Side-chain replacements in a minibinder against an SH3 domain-containing protein

The surface covered by the binder lay across several strands and adjoining loops of an SH3 domain-containing protein from Mucilaginibacter galii, where hydrophobic side chains sat among acidic and basic ones. All structures and binding effects described here were computed, and none was measured.

Target sequence: MCAGVTFAQSGTYQKIDKNGSSCTIAVIKTGNKLEAAAFAWWGTTSGTNGNFSGAGTLTGQVCTVKSADDAGCGLTITLINIKIRAIFNDCMTSNLPEDFSGTYALLTTALPGVYKVKGDHSYFYKSASLRNKLKTYLVKGDKVIITLENIHNKEWVYINYRNLAGNETSGYMRLSALKLIKPSLN

Starting design, a minibinder of 68 residues: SRKFFRFFSSPRGLFNYFLLEVEVDFDNELRRRGGGEGRDEKIAEEVFAEVFSFFYREFREVLREFLQ

Predicted starting complex, target first:
């Protein structure tokens, strides 16, 4: 009798610790397949970070995802409505110590991937705030890649854009100005 | 070099992002040059060559740094 649950738990989840460290986990559920990516800031002044990418198969609401890049590193995800429980096992070589294990709350249903600009002009902002609108913008139909570490919250993403001439434009953009074309957890 | 190298822990991740970047930049440039019809094969080939050449130079530099 259950319908429409394929993407019900897909989304970007986040855990922020008291010491200023944070980890963000994007999950895509397609039937019993679970794709996951994680990005963590240690919160140190050096900018130490860790990342994870992998896929696995759900057994019930639990999936053990093996890292695509780090042999032995695994991430066990338990799906719990608008939260996930995540356990990092042997992931220190990817800078993902078990300290990042715990309960992650849904940050946004937005996923990393390729997005398309919806309106004629979509402006960049200096911060995740309407107060700092820049003069630079993207135009309708432009595609951009949004990576996991650049999903700021449910309203804002950070975008790096470069054209063939090598001109670079970057800044915050409202997620509402963008439409997901395809998710990509790398 | 700067953005690619900083957030990738493996050549696999770097290469996958590079391929996605090439695809996206190809689509953007093709659209902006008005080449979207099936008969625009010559324009598509020119855009691909330019996009690939640009990113190959950057990818090679980043890969060199990664292998150090």
């Amino acid at each position: 009798m259950c319908a429409g649950v394929t993407f019900a738990q897909s989304g970007t989840y986040q855990k922020i610790d008291k010491n200023g460290s944070s980890c963000t986990i994007a999950v895509i559920k397609t039937g019993n397949k679970l794709e996951a990516a994680a990005f963590a800031w240690w919160g140190t002044t050096s900018g130490t970070n860790g990342n994870f990418s992998g896929a696995g198969t759900l057994t019930g609401q639990v999936c053990t995802v093996k890292s695509a890049d780090d042999a032995g590193c695994g991430l066990t995800i338990t799906l719990i409505n608008i939260k996930i429980r995540a356990i990092f096992n042997d992931c220190m070589t990817s800078n993902l110590p078990e300290d990042f294990s715990g309960t992650y709350a849904l940050l946004t249903t937005a996923l990393p991937g390729v997005y398309k600009v919806k309106g004629d002009h979509s402006y960049f902002y200096k911060s995740a705030s309407l107060r700092n609108k820049l003069k630079t913008y993207l135009v309708k139909g432009d595609k951009v890649i949004i990576t996991l570490e650049n999903i700021h919250n449910k309203e804002w993403v950070y975008i790096n854009y470069r054209n063939l001439a090598g001109n670079e434009t970057s800044g915050y953009m409202r997620l509402s100005a963008l439409k997901l074309i395809k998710p990509s957890l790398n | 070099s700067r953005k690619f190298f900083r957030f990738f822990s493996s050549p696999r991740g770097l290469f996958n992002y590079f391929l996605l970047e090439v695809e996206v930049d190809f689509d953007n440039e093709l659209r902006r040059r008005g080449g979207g019809e099936g008969r625009d094969e010559k324009i598509a080939e020119e855009v691909f060559a330019e996009v690939f050449s640009f990113f190959y130079r950057e990818f090679r530099e980043v890969l060199r740094e990664f292998l150090q």

Helix 1 of the binder supplied most of the starting interface. Its Tyr17, Leu20 and Val24 covered a patch formed by target Val114, Ile145 and Thr147, while helix 2 lay against target Arg162 and Leu164. Each variant was made from, and compared with, the best design at that point, called the template.

1. The replacement p.Arg6Leu was predicted to be very harmful. Binder Arg6, early in helix 1, had only grazed target Asn49, yet with leucine there the binder could not be placed reliably on the target. So faint a contact did not explain so large an effect.

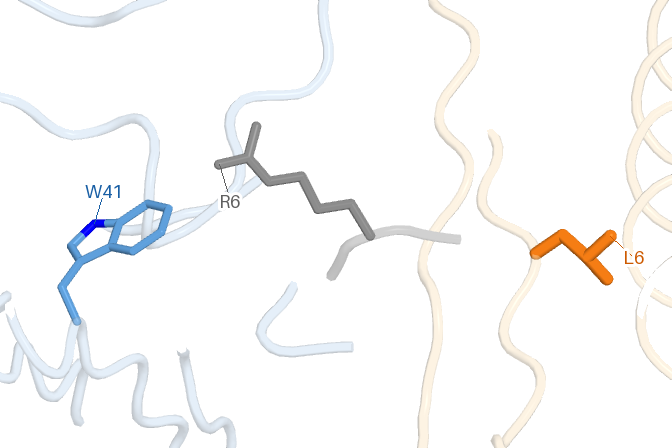
The p.Arg6Leu variant laid onto the template's pose near target Trp41, with the old side chain in gray, the new one in orange and the target residue in blue. These views use one predicted model apiece and draw its polar contacts as dashes; the text counts only contacts that most of the models share.

2. The pair p.Glu21Gln + p.Arg32Glu was predicted to be harmless but brought no gain, and the template was kept. In helix 1, Gln21 rested against target Ile145 as the similarly sized glutamate had. Reversing the charge at binder position 32 removed a salt bridge to target Asp142 and a hydrogen bond to target Tyr161. These bonds may have been dispensable, or offset by a new hydrogen bond from binder Arg31 to the backbone of target Lys140.

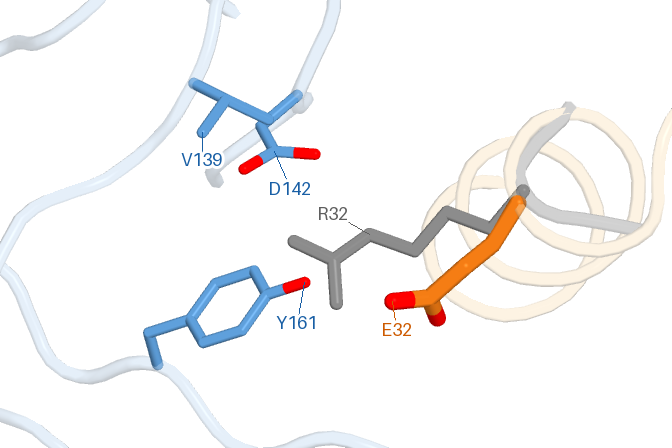
The replacement p.Arg32Glu beside target Val139, Asp142 and Tyr161.

3. The calculation strongly disfavored p.Arg6Val + p.Arg12Asn + p.Tyr17Phe, which gave no dependable binding arrangement. Binder Arg12 in helix 1 had formed a salt bridge with target Asp69 and a hydrogen bond to the backbone of target Asn186; asparagine lacks both its charge and its reach. Phe17 retained the ring that had lain on target Ile145 and Thr147, losing only the hydroxyl. Because Arg6 was also replaced, the loss could not be assigned to position 12.

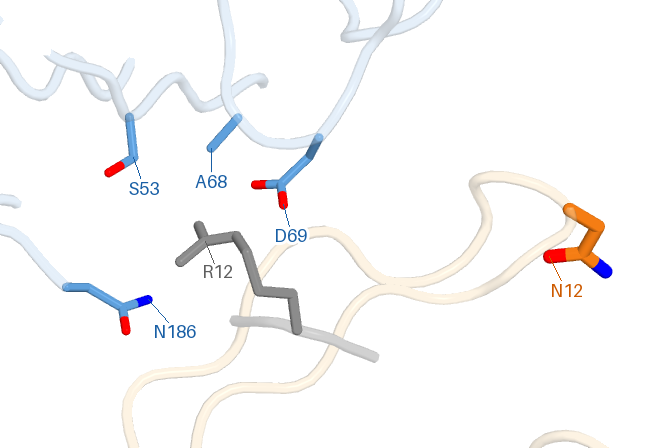
The replacement p.Arg12Asn, laid onto the template's pose, with target Ser53, Ala68, Asp69 and Asn186.

4. For p.Phe8Tyr + p.Arg32Trp, the predicted effect was strongly negative, and the binder's placement became uncertain. Binder Phe8 had only brushed target Asn51 and Asn186. Since the bonds of Arg32 had been lost without net cost in variant 2, the bulk of tryptophan or the added hydroxyl at position 8 seemed a likelier cause, though neither was tested alone.

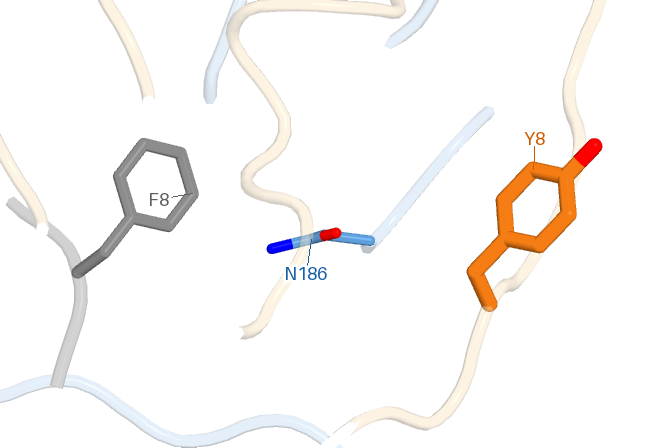
The replacement p.Phe8Tyr, laid onto the template's pose, near target Asn186.

5. The predicted effect of p.Gly13Arg was neutral, and it was not retained. Where glycine in helix 1 had scarcely reached target Asn186, arginine lay against target Ser53 and Asp69. Binder Ser9 meanwhile lost its hydrogen bond to target Asn51, which may have cancelled any benefit from the added packing.

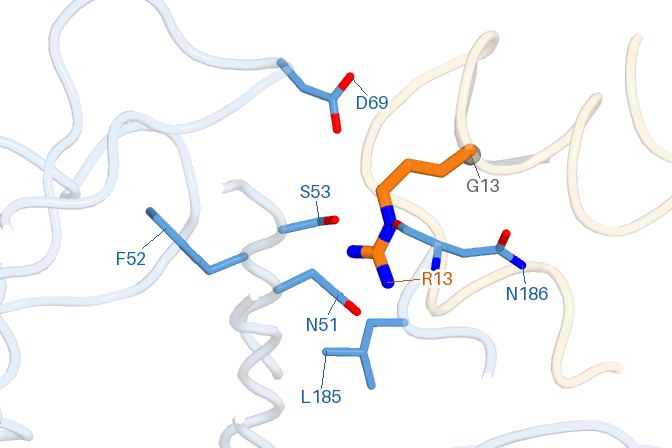
The replacement p.Gly13Arg among target Asn51, Ser53, Asp69 and Asn186.

6. The variant p.Phe8Leu + p.Arg32Lys + p.Phe54His was expected to be a stronger binder and became the template. In helix 2, His54 preserved the packing of phenylalanine against target Arg162 and added a hydrogen bond, which a ring nitrogen can accept from arginine. Binder Lys32 kept the hydrogen bond to target Tyr161 without the salt bridge to Asp142, and binder Leu8 made no persistent contact. Packing against target Phe39 and Glu149 passed from binder Phe7 to Arg6. The histidine offered a plausible explanation, but its contribution was not isolated.

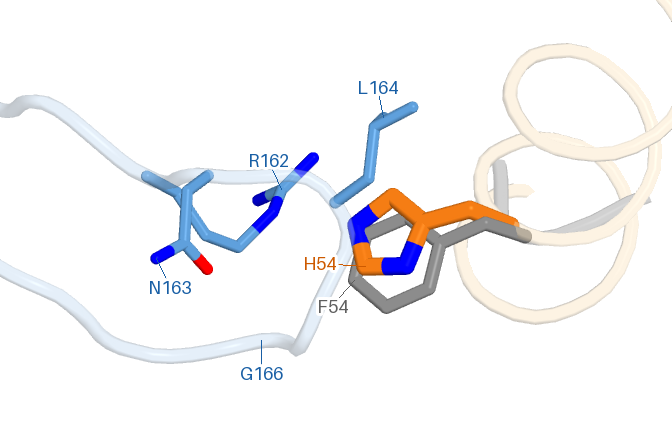
The replacement p.Phe54His with target Arg162, Asn163, Leu164 and Gly166.

7. A much weaker binder was expected from p.Ser10Gly + p.Arg12Glu + p.Leu20Ala, for which no reliable complex emerged. Any of these helix 1 changes could have contributed. Glycine, which tends to loosen helices, removed the serine that had hydrogen-bonded to target Asp69, and Glu12 put a like charge in place of that aspartate's salt-bridge partner. Ala20 offered far less hydrophobic surface than leucine to target Val114 and Ile145.

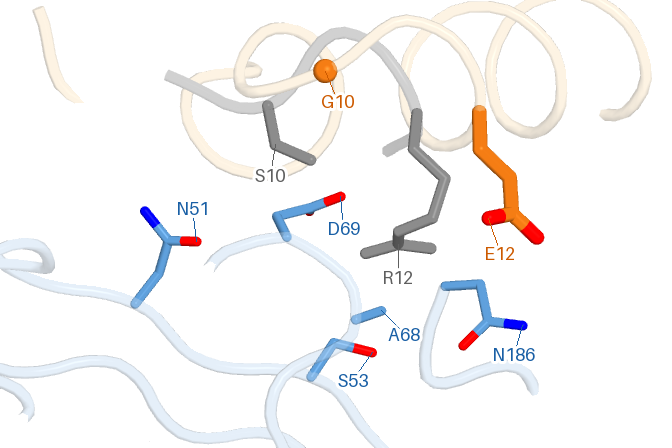
The replacements p.Ser10Gly + p.Arg12Glu with target Asn51, Ser53, Ala68, Asp69 and Asn186.

8. The calculation neither favored nor disfavored p.Lys32Leu, so lysine stayed. Leucine could not keep the hydrogen bond to target Tyr161 and found no lasting partner, while binder Arg31 again bonded to the backbone of target Lys140. Together with variant 2, this suggested that position 32 did not need a positive charge.

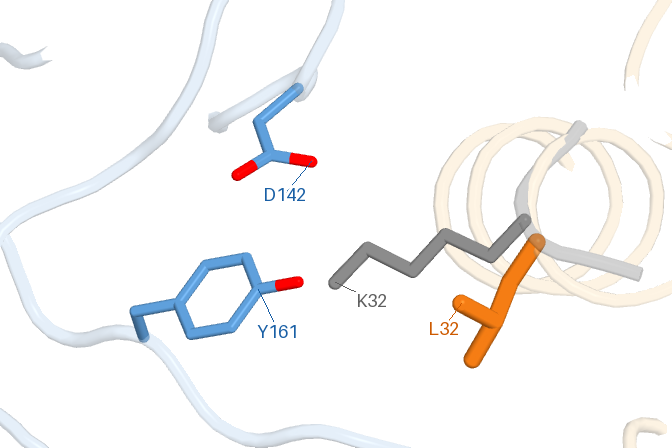
The replacement p.Lys32Leu beside target Asp142 and Tyr161.

9. The combination p.Phe5Leu + p.Glu29Gln was predicted to be harmless, without improving on the template, and was set aside. Early in helix 1, Leu5 met target Trp41, whereas phenylalanine had met Phe39 and Asn49. Binder Gln29 leaned on target Leu164 just as glutamate had, implying that this contact did not depend on charge. A salt bridge that binder Glu21 had by then formed with target Arg162 disappeared at no evident cost.

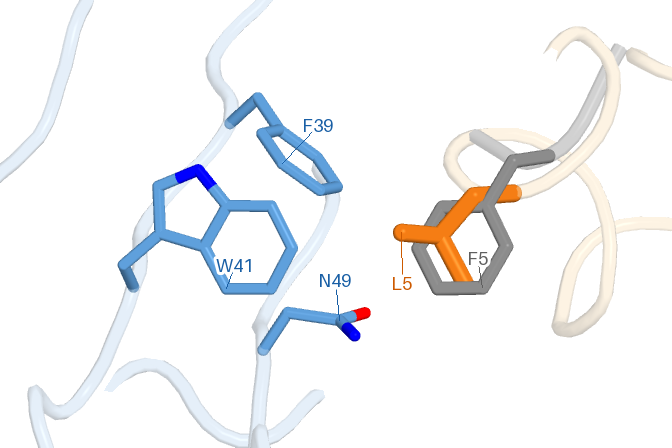
The replacement p.Phe5Leu with target Phe39, Trp41 and Asn49.

10. The single replacement p.Asp25Gln was predicted to be helpful and was carried forward. Aspartate in helix 1 had hardly reached target Arg162, whereas glutamine, longer and able to donate as well as accept hydrogen bonds, bonded to its backbone. The binder also shifted: its Lys3 left the like charge of target Arg162 for a salt bridge with target Glu168, its Phe4 settled against target Asn160 and Arg162, and its Arg6 left target Phe39 and Glu149. The gain may have reflected both the new bond and this repositioning.

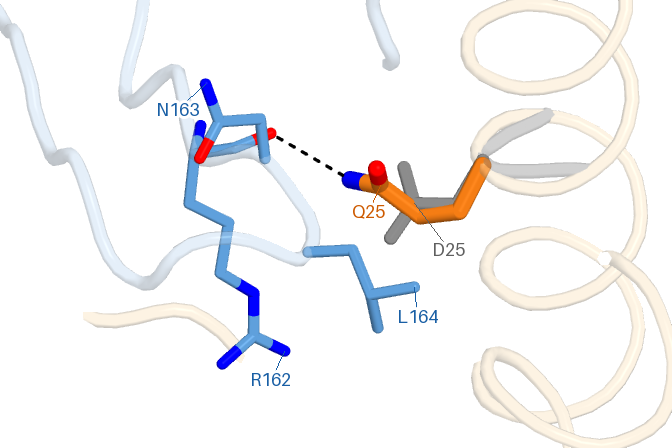
The replacement p.Asp25Gln beside target Arg162, Asn163 and Leu164.

11. The variant p.Asn16His + p.Glu21Phe was disfavored by the calculation. In helix 1, His16 retained little of asparagine's packing against target Asn186, and Phe21 exchanged the salt bridge with target Arg162 for contact with Ile145. Binder Lys3 also lost target Glu168, although binder Arg12 regained its salt bridge with target Asp69. The aromatic packing apparently did not repay these losses, but the two replacements could not be separated.

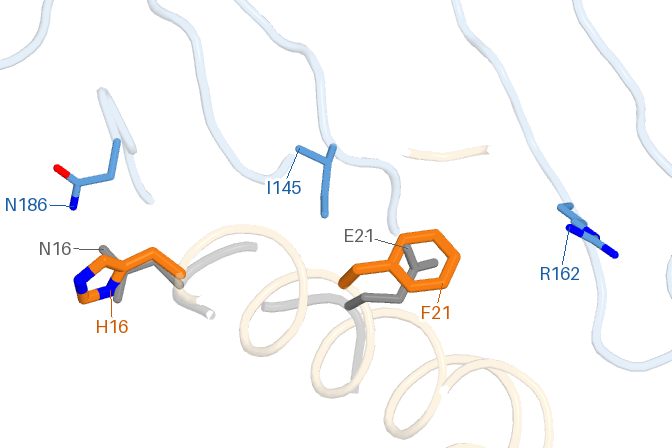
The replacements p.Asn16His + p.Glu21Phe with target Ile145, Arg162 and Asn186.

12. With p.Arg2Val + p.Glu21Tyr, the predicted effect was negative. Binder Arg2, at the start of helix 1, had held no steady contact in this template, and valine only skimmed target Glu168. Like phenylalanine, Tyr21 lay on target Ile145 instead of pairing with Arg162. Binder Gln25 lost its bond to the target backbone, and binder Lys3 its salt bridge. This recurrence suggested that an aromatic ring suited position 21 poorly, given that glutamine had been tolerated there in an earlier template.

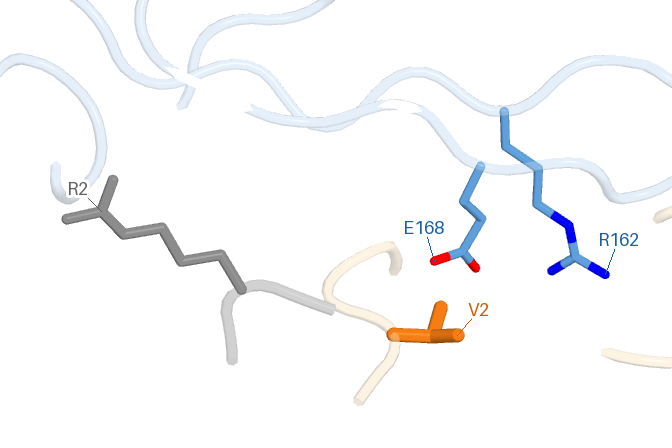
The replacement p.Arg2Val near target Arg162 and Glu168, with the template laid onto the variant's pose.

13. The variant p.Val51Ser was expected to be a far weaker binder. Valine in helix 2 had packed against Leu164 in a target loop, which the smaller, polar serine scarcely touched. The binder shifted, and its Lys3 and Phe4 lost the contacts gained in variant 10. Hydrophobic cover of target Leu164 therefore appeared to help hold the binder in position.

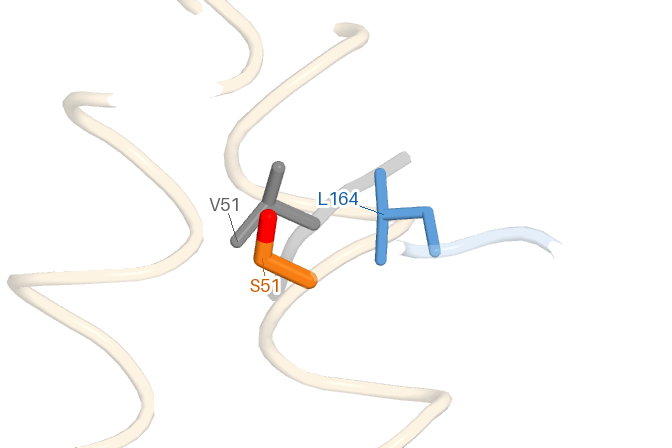
The replacement p.Val51Ser beside target Leu164.

14. The calculation heavily disfavored p.Glu50Ser. This helix 2 glutamate had also rested on target Leu164, presumably through its methylene groups, and serine kept only a glancing contact. Binder Phe55 lost its packing against target Arg162, as did binder Phe7 against target Trp41. Side-chain length probably mattered here, although a role for charge could not be excluded.

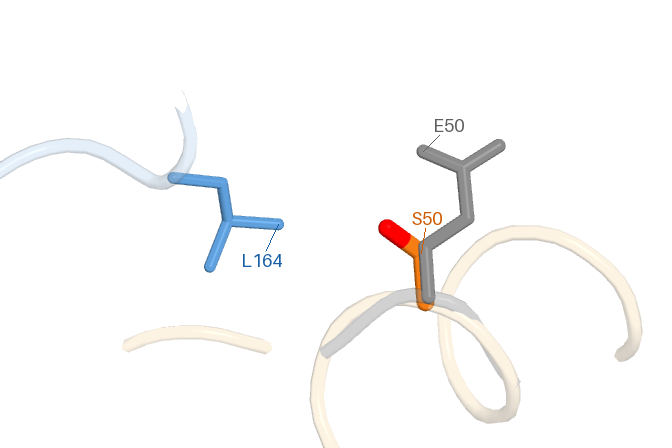
The replacement p.Glu50Ser beside target Leu164.

15. The predicted effect of p.Pro11Phe + p.Gly13Arg was positive, and both replacements entered the template. Binder Arg13 lay against target Asn51, where glycine had made no stable contact. Neither residue at position 11 engaged the target steadily, but removing proline may have made helix 1 more regular. The binder moved, bringing its Arg2 onto target Thr93 and its Phe5 onto target Asp70 and Thr93, while its Lys3 and Phe4 gave up their contacts from variant 10. As p.Gly13Arg alone had been neutral earlier, the gain may have required Phe11 or the intervening changes.

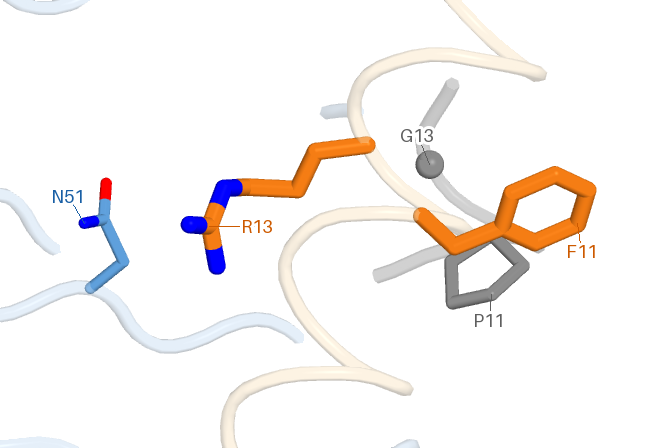
The replacements p.Pro11Phe + p.Gly13Arg with target Asn51.

16. The set p.Asn16Gln + p.Gln25Pro + p.Glu50Arg was predicted to be severely harmful, leaving no trustworthy placement of the binder. Proline removed the side chain that had bonded to the backbone of target Arg162 and probably distorted helix 1. Binder Glu50 had by now formed a salt bridge with that arginine while resting on target Leu164, so reversing its charge invited repulsion. Gln16 lengthened a side chain that had met target Asn186. The share of each change remained unresolved.

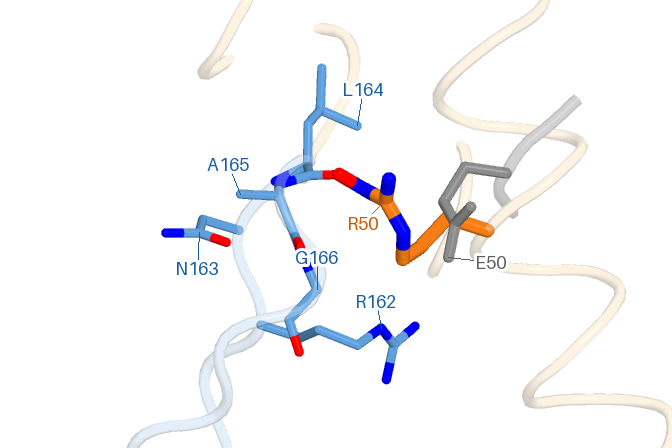
The replacement p.Glu50Arg with target Arg162, Asn163, Leu164, Ala165 and Gly166.

The best design overall was variant 15, which carried p.Phe8Leu + p.Pro11Phe + p.Gly13Arg + p.Asp25Gln + p.Arg32Lys + p.Phe54His. Its interface was modelled with confidence, and it was expected to be a far stronger binder than the starting design.

Final sequence: SRKFFRFLSSFRRLFNYFLLEVEVQFDNELRKRGGGEGRDEKIAEEVFAEVFSHFYREFREVLREFLQ

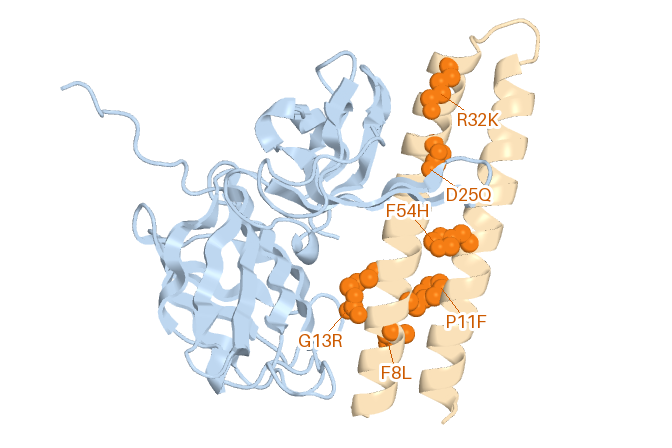
The whole final complex, with the target in pale blue, the binder in pale orange and the side chains that differ from the start as orange spheres.

Taken together, the predictions favored a binder that covered two hydrophobic sites and surrounded them with complementary polar groups. The clearest evidence concerned target Leu164 and Arg162, where the calculation preferred hydrophobic valine at binder position 51, the long acidic glutamate at 50 and a backbone-bonding glutamine at 25. At the other site, binder Tyr17, Leu20 and Val24 covered target Val114, Ile145 and Thr147, flanked by binder-to-target salt bridges from Arg12 to Asp69, Glu23 to Lys182, Asp27 to Lys143 and Arg31 to Asp142, although none of these binder residues was tested alone. Binder His54, Phe11 and Arg13 were favored within combinations, and position 32 accepted lysine, glutamate or leucine.

The predictions argued against serine at binder position 50 or 51 and against an aliphatic residue in place of Arg6. On the less direct evidence of combined replacements, they also disfavored aromatic rings at 21, proline at 25, a shortened side chain at 20, tyrosine at 8 together with tryptophan at 32, and charge reversals facing target Asp69 or Arg162.